# Mutating a minibinder against a bacterial four helix bundle protein

The target is a bacterial four helix bundle protein, with the sequence: MQTNPRKKFRFRQFRVYKDARKFAQELKEFSKKKFPKEEVFGLKSQLWRALDSIILNIAEGSDRGTDKDFALFLNRSHTSLNEVVACLDVALDNHYITLEENQIYILKAVDLADQLTAFRESLLKNPTK

The starting minibinder is: DMTTDEAIKIAKQMLAERIEFAKAGAKDPNKNYGPLKQTLEEIAITIAVIKVLIALRDAKAKQ

The predicted pose of the binder on its target:
Amino acid sequence: MQTNPRKKFRFRQFRVYKDARKFAQELKEFSKKKFPKEEVFGLKSQLWRALDSIILNIAEGSDRGTDKDFALFLNRSHTSLNEVVACLDVALDNHYITLEENQIYILKAVDLADQLTAFRESLLKNPTK
Amino acid sequence: DMTTDEAIKIAKQMLAERIEFAKAGAKDPNKNYGPLKQTLEEIAITIAVIKVLIALRDAKAKQ
Repeated sequence: MQTNPRKKFRFRQFRVYKDARKFAQELKEFSKKKFPKEEVFGLKSQLWRALDSIILNIAEGSDRGTDKDFALFLNRSHTSLNEVVACLDVALDNHYITLEENQIYILKAVDLADQLTAFRESLLKNPTK
Repeated sequence: DMTTDEAIKIAKQMLAERIEFAKAGAKDPNKNYGPLKQTLEEIAITIAVIKVLIALRDAKAKQ
């Protein structure tokens, strides 16, 4: 097991983990302002669950026994991010958000998707276990 | 609500950052095709978004 005693919970220092938390916080606040109350247990709930899943899969994967297993969890984070993008498109179609807002958050989602992909590829290219 | 001008400014800043990342990657003697390919795709997506936003701004200006 690859651990550093001074670095308990090392996932907290990963750039992708910090960025996923910022992205989730920003979108949760945005959805509170833009989504109607009818969606509290609908689209908003689905969005929030998907945002949390991105973060939680990074954390869970970081303590897996192999880098291959960690890479699998990063792929699950990416899948949850795809669900977030779909929620943003549904919100646009229902006129809860503007085209400007949809496009900017999609660009931010692309940044996070690329970080997940790069991290996963790094793990598979340079495995330590 | 985010204004169209604000969205264009944000997207252009993201484009500039992505271009700088691509330039830094191109100077690396141990080139990594994976990160560069992703960065070029990001650049293309960002340009497409900017074009959409500019068209939207121009359409609003005609009203």

Every structure and outcome here comes from computational prediction, and no binding has been measured in the laboratory.

1. Would a binder with glycine in place of Ala11, histidine in place of Gln38 and arginine in place of Leu53 outcompete the starting design, our running best? No, it is predicted to lose heavily, with no reliable pose. Ala11 grazed the target's Ile104 and Leu107, Gln38 hydrogen-bonded to the backbone of its Asp114, and Leu53 lay against its Glu100. We cannot single out a cause, and we keep the starting design.

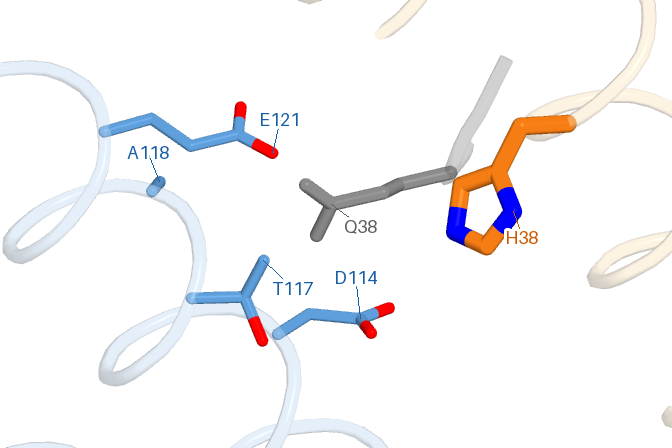
Histidine in place of Gln38, overlaid on the earlier pose near Asp114 and Thr117, with the old side chain gray, the new one orange and target residues blue. In every panel, a dashed line is a polar contact in that particular model; a bond that most other predictions lack is treated as absent in the text.

2. Do serine in place of Asp1, arginine in place of Ala7 and aspartate in place of Gln38 favour or disfavour binding? They are predicted to disfavour it strongly, leaving the placement uncertain. Asp1 formed a salt bridge with the target's Lys34, and Ala7 nestled against its Glu100 and Ile104. Arginine may crowd that spot, or the new aspartate may repel the target's Asp114.

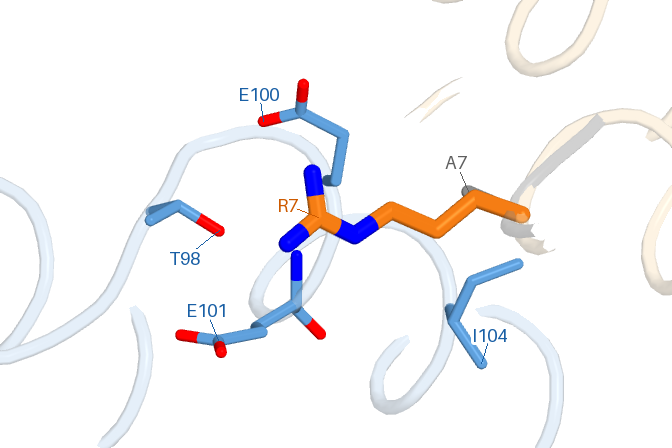
Arginine in place of Ala7, overlaid on the earlier pose near the target's Glu100 and Ile104.

3. What is the verdict on leucine in place of Met2, valine in place of Ala11 and aspartate in place of Leu53? Very detrimental, by prediction, with no convincing complex. Met2 rested on the target's Glu101 and Ile104. Aspartate at 53 would face the like charge of the target's Glu100, though any of the three could be responsible.

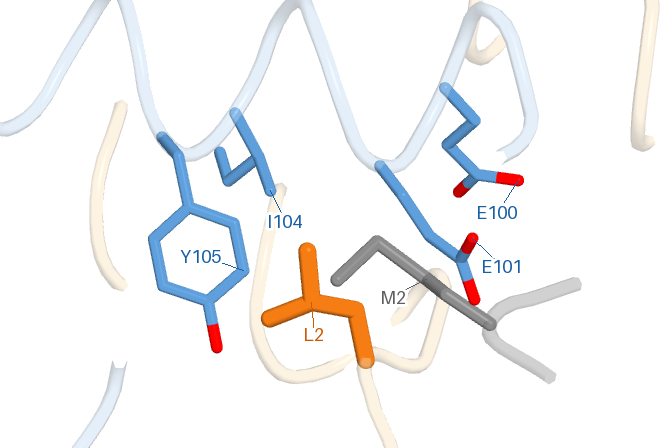
Leucine in place of Met2, with the target's Glu101 and Ile104.

4. Would serine in place of Asp1, glutamate in place of Arg18 and tyrosine in place of Glu42 beat the running best? No, the mutant is expected to fall far behind. Ser1 hydrogen-bonds to the target's Lys34, and Tyr42 settles against its Leu107, Val110 and Asp111. But Arg18 had a salt bridge to Asp111 and a hydrogen bond to the Leu107 backbone, while Glu18 holds nothing steadily. That loss is a likely contributor.

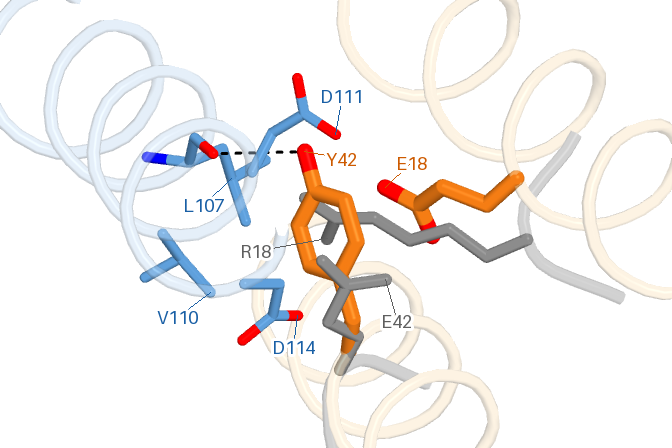
Tyrosine in place of Glu42 and glutamate in place of Arg18, with the target's Leu107, Val110 and Asp111.

5. Does lysine in place of Leu53 help or hinder binding? It hinders it greatly in the prediction, and no dependable pose remains. We might expect lysine to pair with the target's Glu100, but leucine's nonpolar packing there, presumably against the glutamate's carbon stem, seems to matter more than an opposite charge.

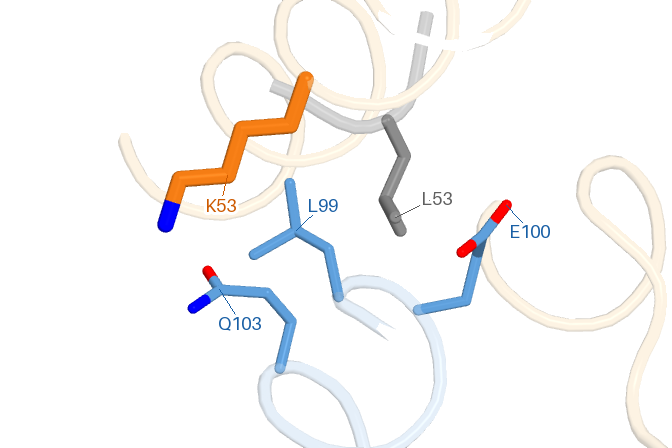
Lysine in place of Leu53, overlaid on the earlier pose near the target's Leu99, Glu100 and Gln103.

6. How should we judge asparagine in place of Arg18? As strongly detrimental to predicted binding. Short and neutral, it only brushes the target's Asp111 and loses both the salt bridge and the hydrogen bond to its Leu107. The binder's Gln38 and Glu42 also lose contacts with the target's Asp114, suggesting that arginine's reach and charge steady the neighbouring interface.

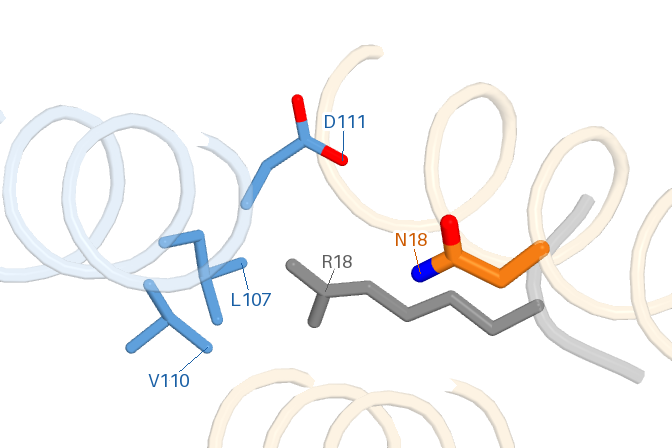
Asparagine in place of Arg18, with the target's Leu107 and Asp111.

7. Would tyrosine in place of Leu53 outcompete the running best? No, it is predicted to lose by a wide margin, without a credible pose. Leucine fitted against the target's Glu100, where a broad, rigid ring may not. Taken with lysine, this suggests that both shape and polarity matter here.

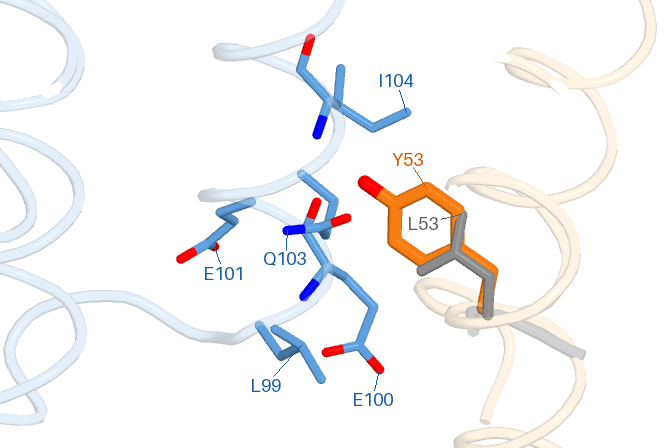
Tyrosine in place of Leu53, overlaid on the earlier pose near the target's Glu100, Gln103 and Ile104.

8. Does tyrosine in place of Ala7 favour or disfavour binding? It sharply disfavours modelled binding. The ring keeps alanine's contacts with the target's Glu100 and Ile104 and adds Glu101. However, the binder's Asp1 loses its salt bridge to the target's Lys34, and Met2 loses its backbone hydrogen bond to Glu101. The extra bulk probably displaces the binder's N-terminus.

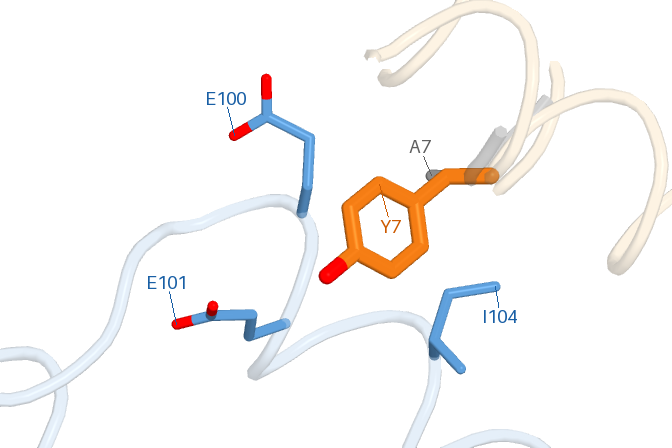
Tyrosine in place of Ala7, with the target's Glu100, Glu101 and Ile104.

9. What is the verdict on aspartate in place of Ala11? Severely detrimental, as computed, with no settled placement. Alanine made only light contact with the target's Ile104 and Leu107, but these are hydrophobic neighbours, and burying a charge beside them is likely to be costly.

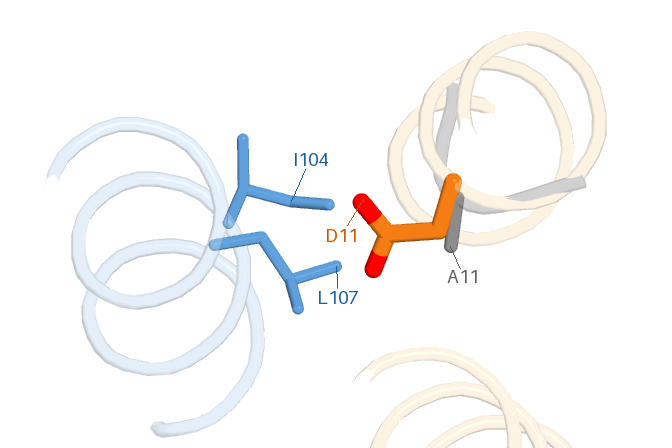
Aspartate in place of Ala11, overlaid on the earlier pose near the target's Ile104 and Leu107.

10. Could glutamine in place of Glu42, alanine in place of Leu53 and asparagine in place of Leu56 overtake the running best? No, they are predicted to do much worse, and the pose becomes unreliable. Glutamine removes a negative charge near the target's Asp111 and Asp114, but the two leucines covered its Leu99 and Glu100. Losing that packing may outweigh any relief.

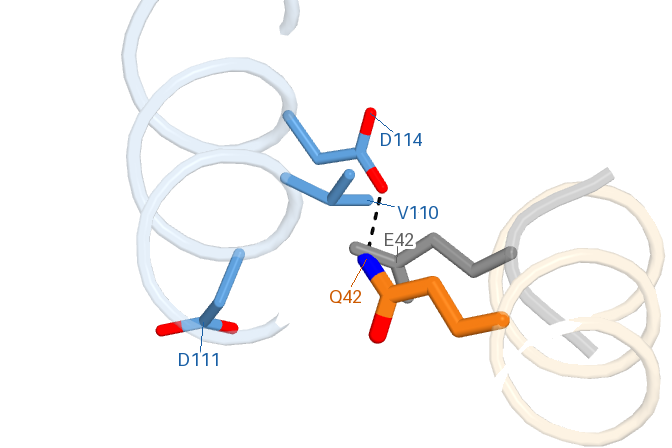
Glutamine in place of Glu42, with the target's Asp111 and Asp114.

11. Does threonine in place of Asp1 strengthen or weaken binding? It is predicted to do neither, so we keep the starting design. The salt bridge to the target's Lys34 becomes a hydrogen bond, while a like-charge encounter with its Glu101 disappears. The two effects may cancel.

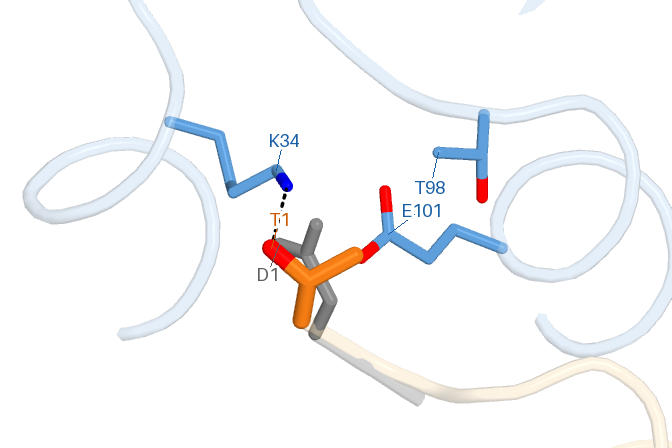
Threonine in place of Asp1, with the target's Lys34 and Glu101.

12. What should we make of leucine in place of Met14, threonine in place of Val49 and glutamate in place of Val52? They are neutral in the prediction and are not kept. Leu14 still lies against the target's Leu107 and Lys108, and Thr49 against its Gln103 and Leu107, probably because their sizes change little. Glu52 gains a hydrogen bond to Gln103, while the binder's Gln38 loses its own to the target's Asp114.

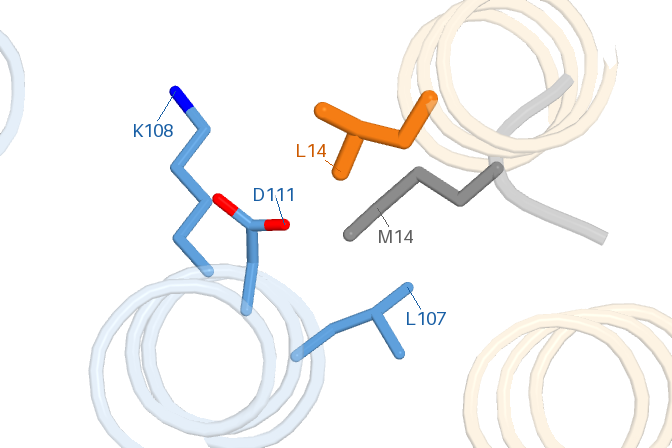
Leucine in place of Met14, with the target's Leu107 and Lys108.

13. Would lysine in place of Ile10 outcompete the running best? No, it is expected to lose, though less drastically than the earlier losers. Lysine retains isoleucine's contact with the target's Ile104 but brings a positive charge close to its Lys108, and repulsion plausibly explains the drop.

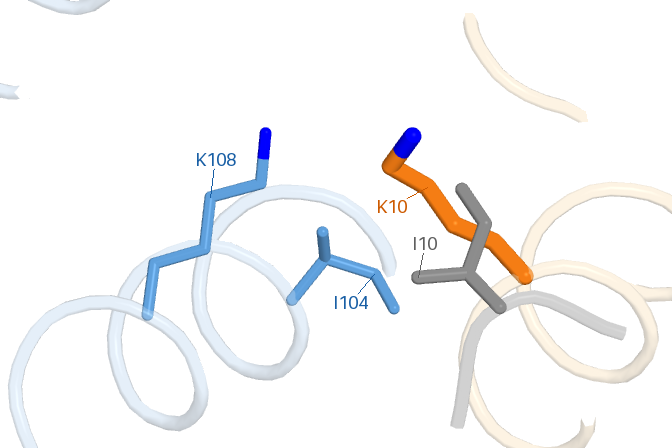
Lysine in place of Ile10, with the target's Ile104 and Lys108.

14. Do tyrosine in place of Thr4, threonine in place of Asn32 and valine in place of Thr46 favour or disfavour binding? They heavily disfavour predicted binding, leaving no trustworthy pose. Thr4 hydrogen-bonded to the target's Glu100, Asn32 skimmed its Lys125, and Thr46 sat against its Leu107. Trading a small hydrogen-bonding side chain for a large ring at position 4 is one suspect, but is not tested alone.

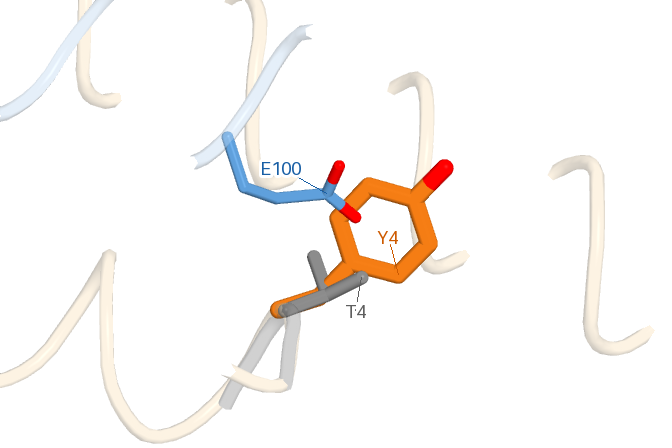
Tyrosine in place of Thr4, overlaid on the earlier pose near the target's Glu100.

15. What is the verdict on arginine in place of Phe21? Beneficial, by prediction, and this mutant becomes the running best. Phenylalanine had no lasting contact with the target, whereas arginine reaches its Asp111 to form a salt bridge. That pairing apparently outweighs the nearby positive charge of the target's Arg15.

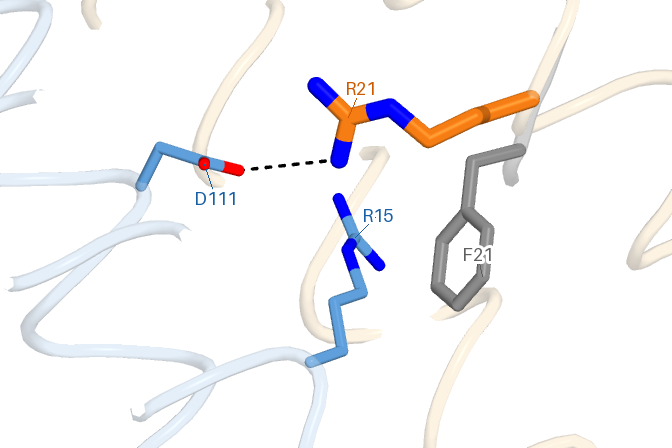
Arginine in place of Phe21, with the target's Arg15 and Asp111.

16. Would phenylalanine in place of Ala11, asparagine in place of Arg21 and histidine in place of Leu53 beat the new running best? No, they are predicted to trail it badly, with no reliable complex. Asparagine cannot make the salt bridge to the target's Asp111, phenylalanine may crowd its Ile104 and Leu107, and histidine replaces the leucine against its Glu100. All three could contribute.

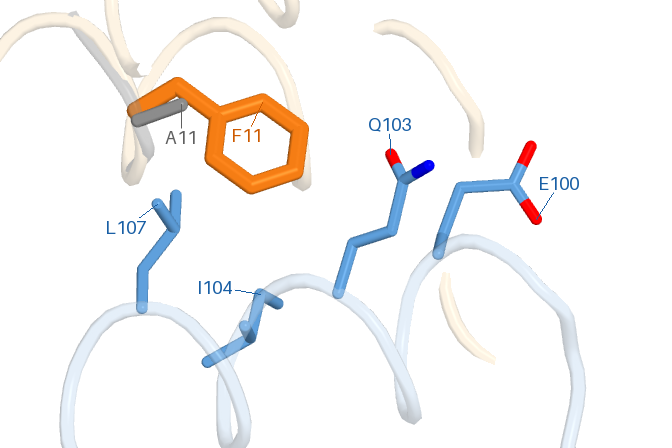
Phenylalanine in place of Ala11, with the target's Ile104 and Leu107.

17. Do tyrosine in place of Asn30, proline in place of Asn32 and serine in place of Glu42 help or hinder binding? They help predicted binding, and all three join Arg21 in the running best. Glu42 crowded negative charge against the target's Asp111 and Asp114, whereas Ser42 hydrogen-bonds to Asp114. Tyr30 and Pro32 touch the target only lightly, but the binder's neighbouring Tyr33 now lies against Asp111 and the target's Gln115. Charge relief and a better-seated loop are both plausible causes.

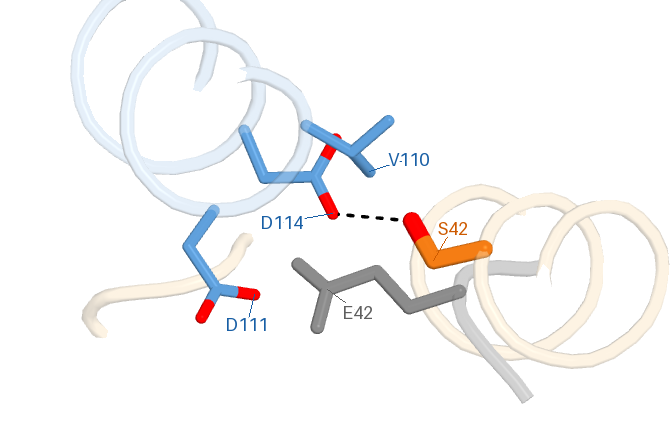
Serine in place of Glu42, with the target's Asp111 and Asp114.

18. How do we judge leucine in place of Asp1, isoleucine in place of Tyr30 and threonine in place of Val52? As neutral in the prediction, so the running best stands. Leu1 gives up the salt bridge to the target's Lys34 but also escapes the charge of its Glu101. Ile30 has no stable contact, and Thr52 merely grazes the target's Leu99 and Gln103. These positions appear peripheral.

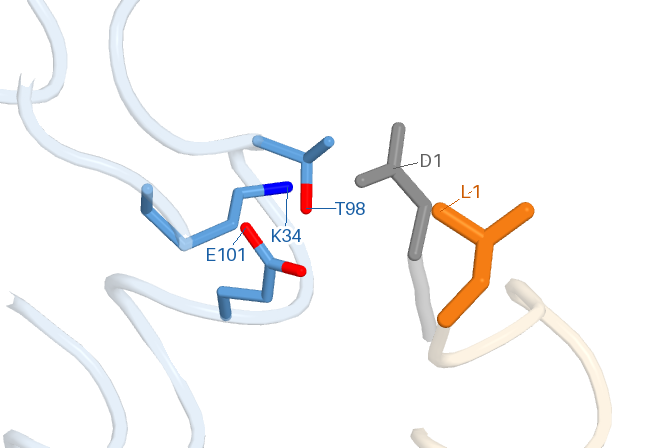
Leucine in place of Asp1, with the target's Lys34 and Glu101.

19. Would threonine in place of Gln38, methionine in place of Leu53 and arginine in place of Lys60 outcompete the running best? Plausibly not; they are predicted to be evenly matched, and nothing is carried forward. Thr38 still touches the target's Asp114 but loses the hydrogen bond, and Arg60 preserves the salt bridge to its Glu100. Met53 lies against Glu100 and reaches the target's Ile104, suggesting that a flexible, nonpolar side chain can stand in for leucine.

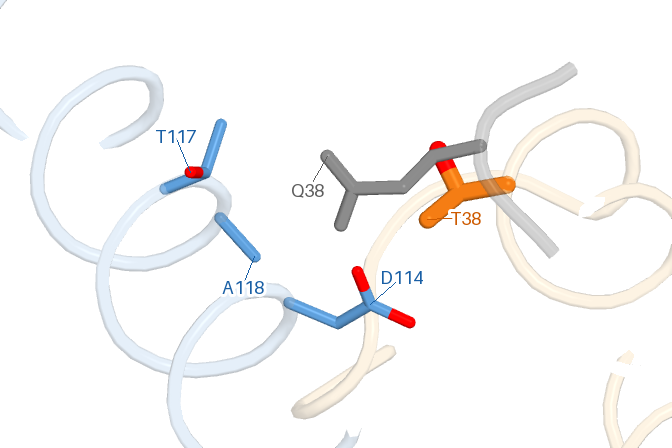
Threonine in place of Gln38, with the target's Asp114 and Thr117.

The overall best is mutant 17, carrying Arg21, Tyr30, Pro32 and Ser42. It has a confidently modelled interface and is predicted to bind far better than the start: DMTTDEAIKIAKQMLAERIERAKAGAKDPYKPYGPLKQTLESIAITIAVIKVLIALRDAKAKQ

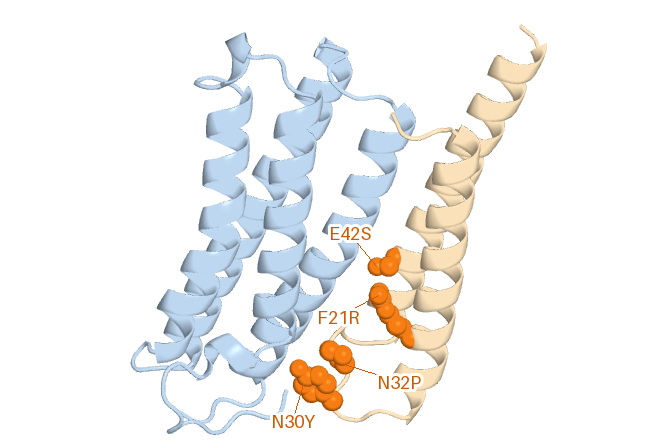
The final complex, with the target pale blue, the binder pale orange and side chains that differ from the start as orange spheres.

So what does this target want? Along its Leu99, Glu100, Ile104 and Leu107, the predictions favour close, largely nonpolar packing: alanine at binder positions 7 and 11, isoleucine at 10, and leucine or methionine at 14 and 53, supported by Thr46, Val49 and Leu56. The target's Glu100 also takes a hydrogen bond from the binder's Thr4 and a salt bridge from lysine or arginine at 60.

At the target's acidic Asp111 and Asp114, the predictions favour arginines at binder positions 18 and 21 and, less certainly, a small hydrogen-bonding side chain at 42, with Tyr33 and Gln38 alongside. Positions 1, 30 and 52 appear tolerant. They argue against bulk at 7, negative charge at 11, positive charge at 10, lysine or tyrosine at 53, and giving up the long, positive side chain at 18.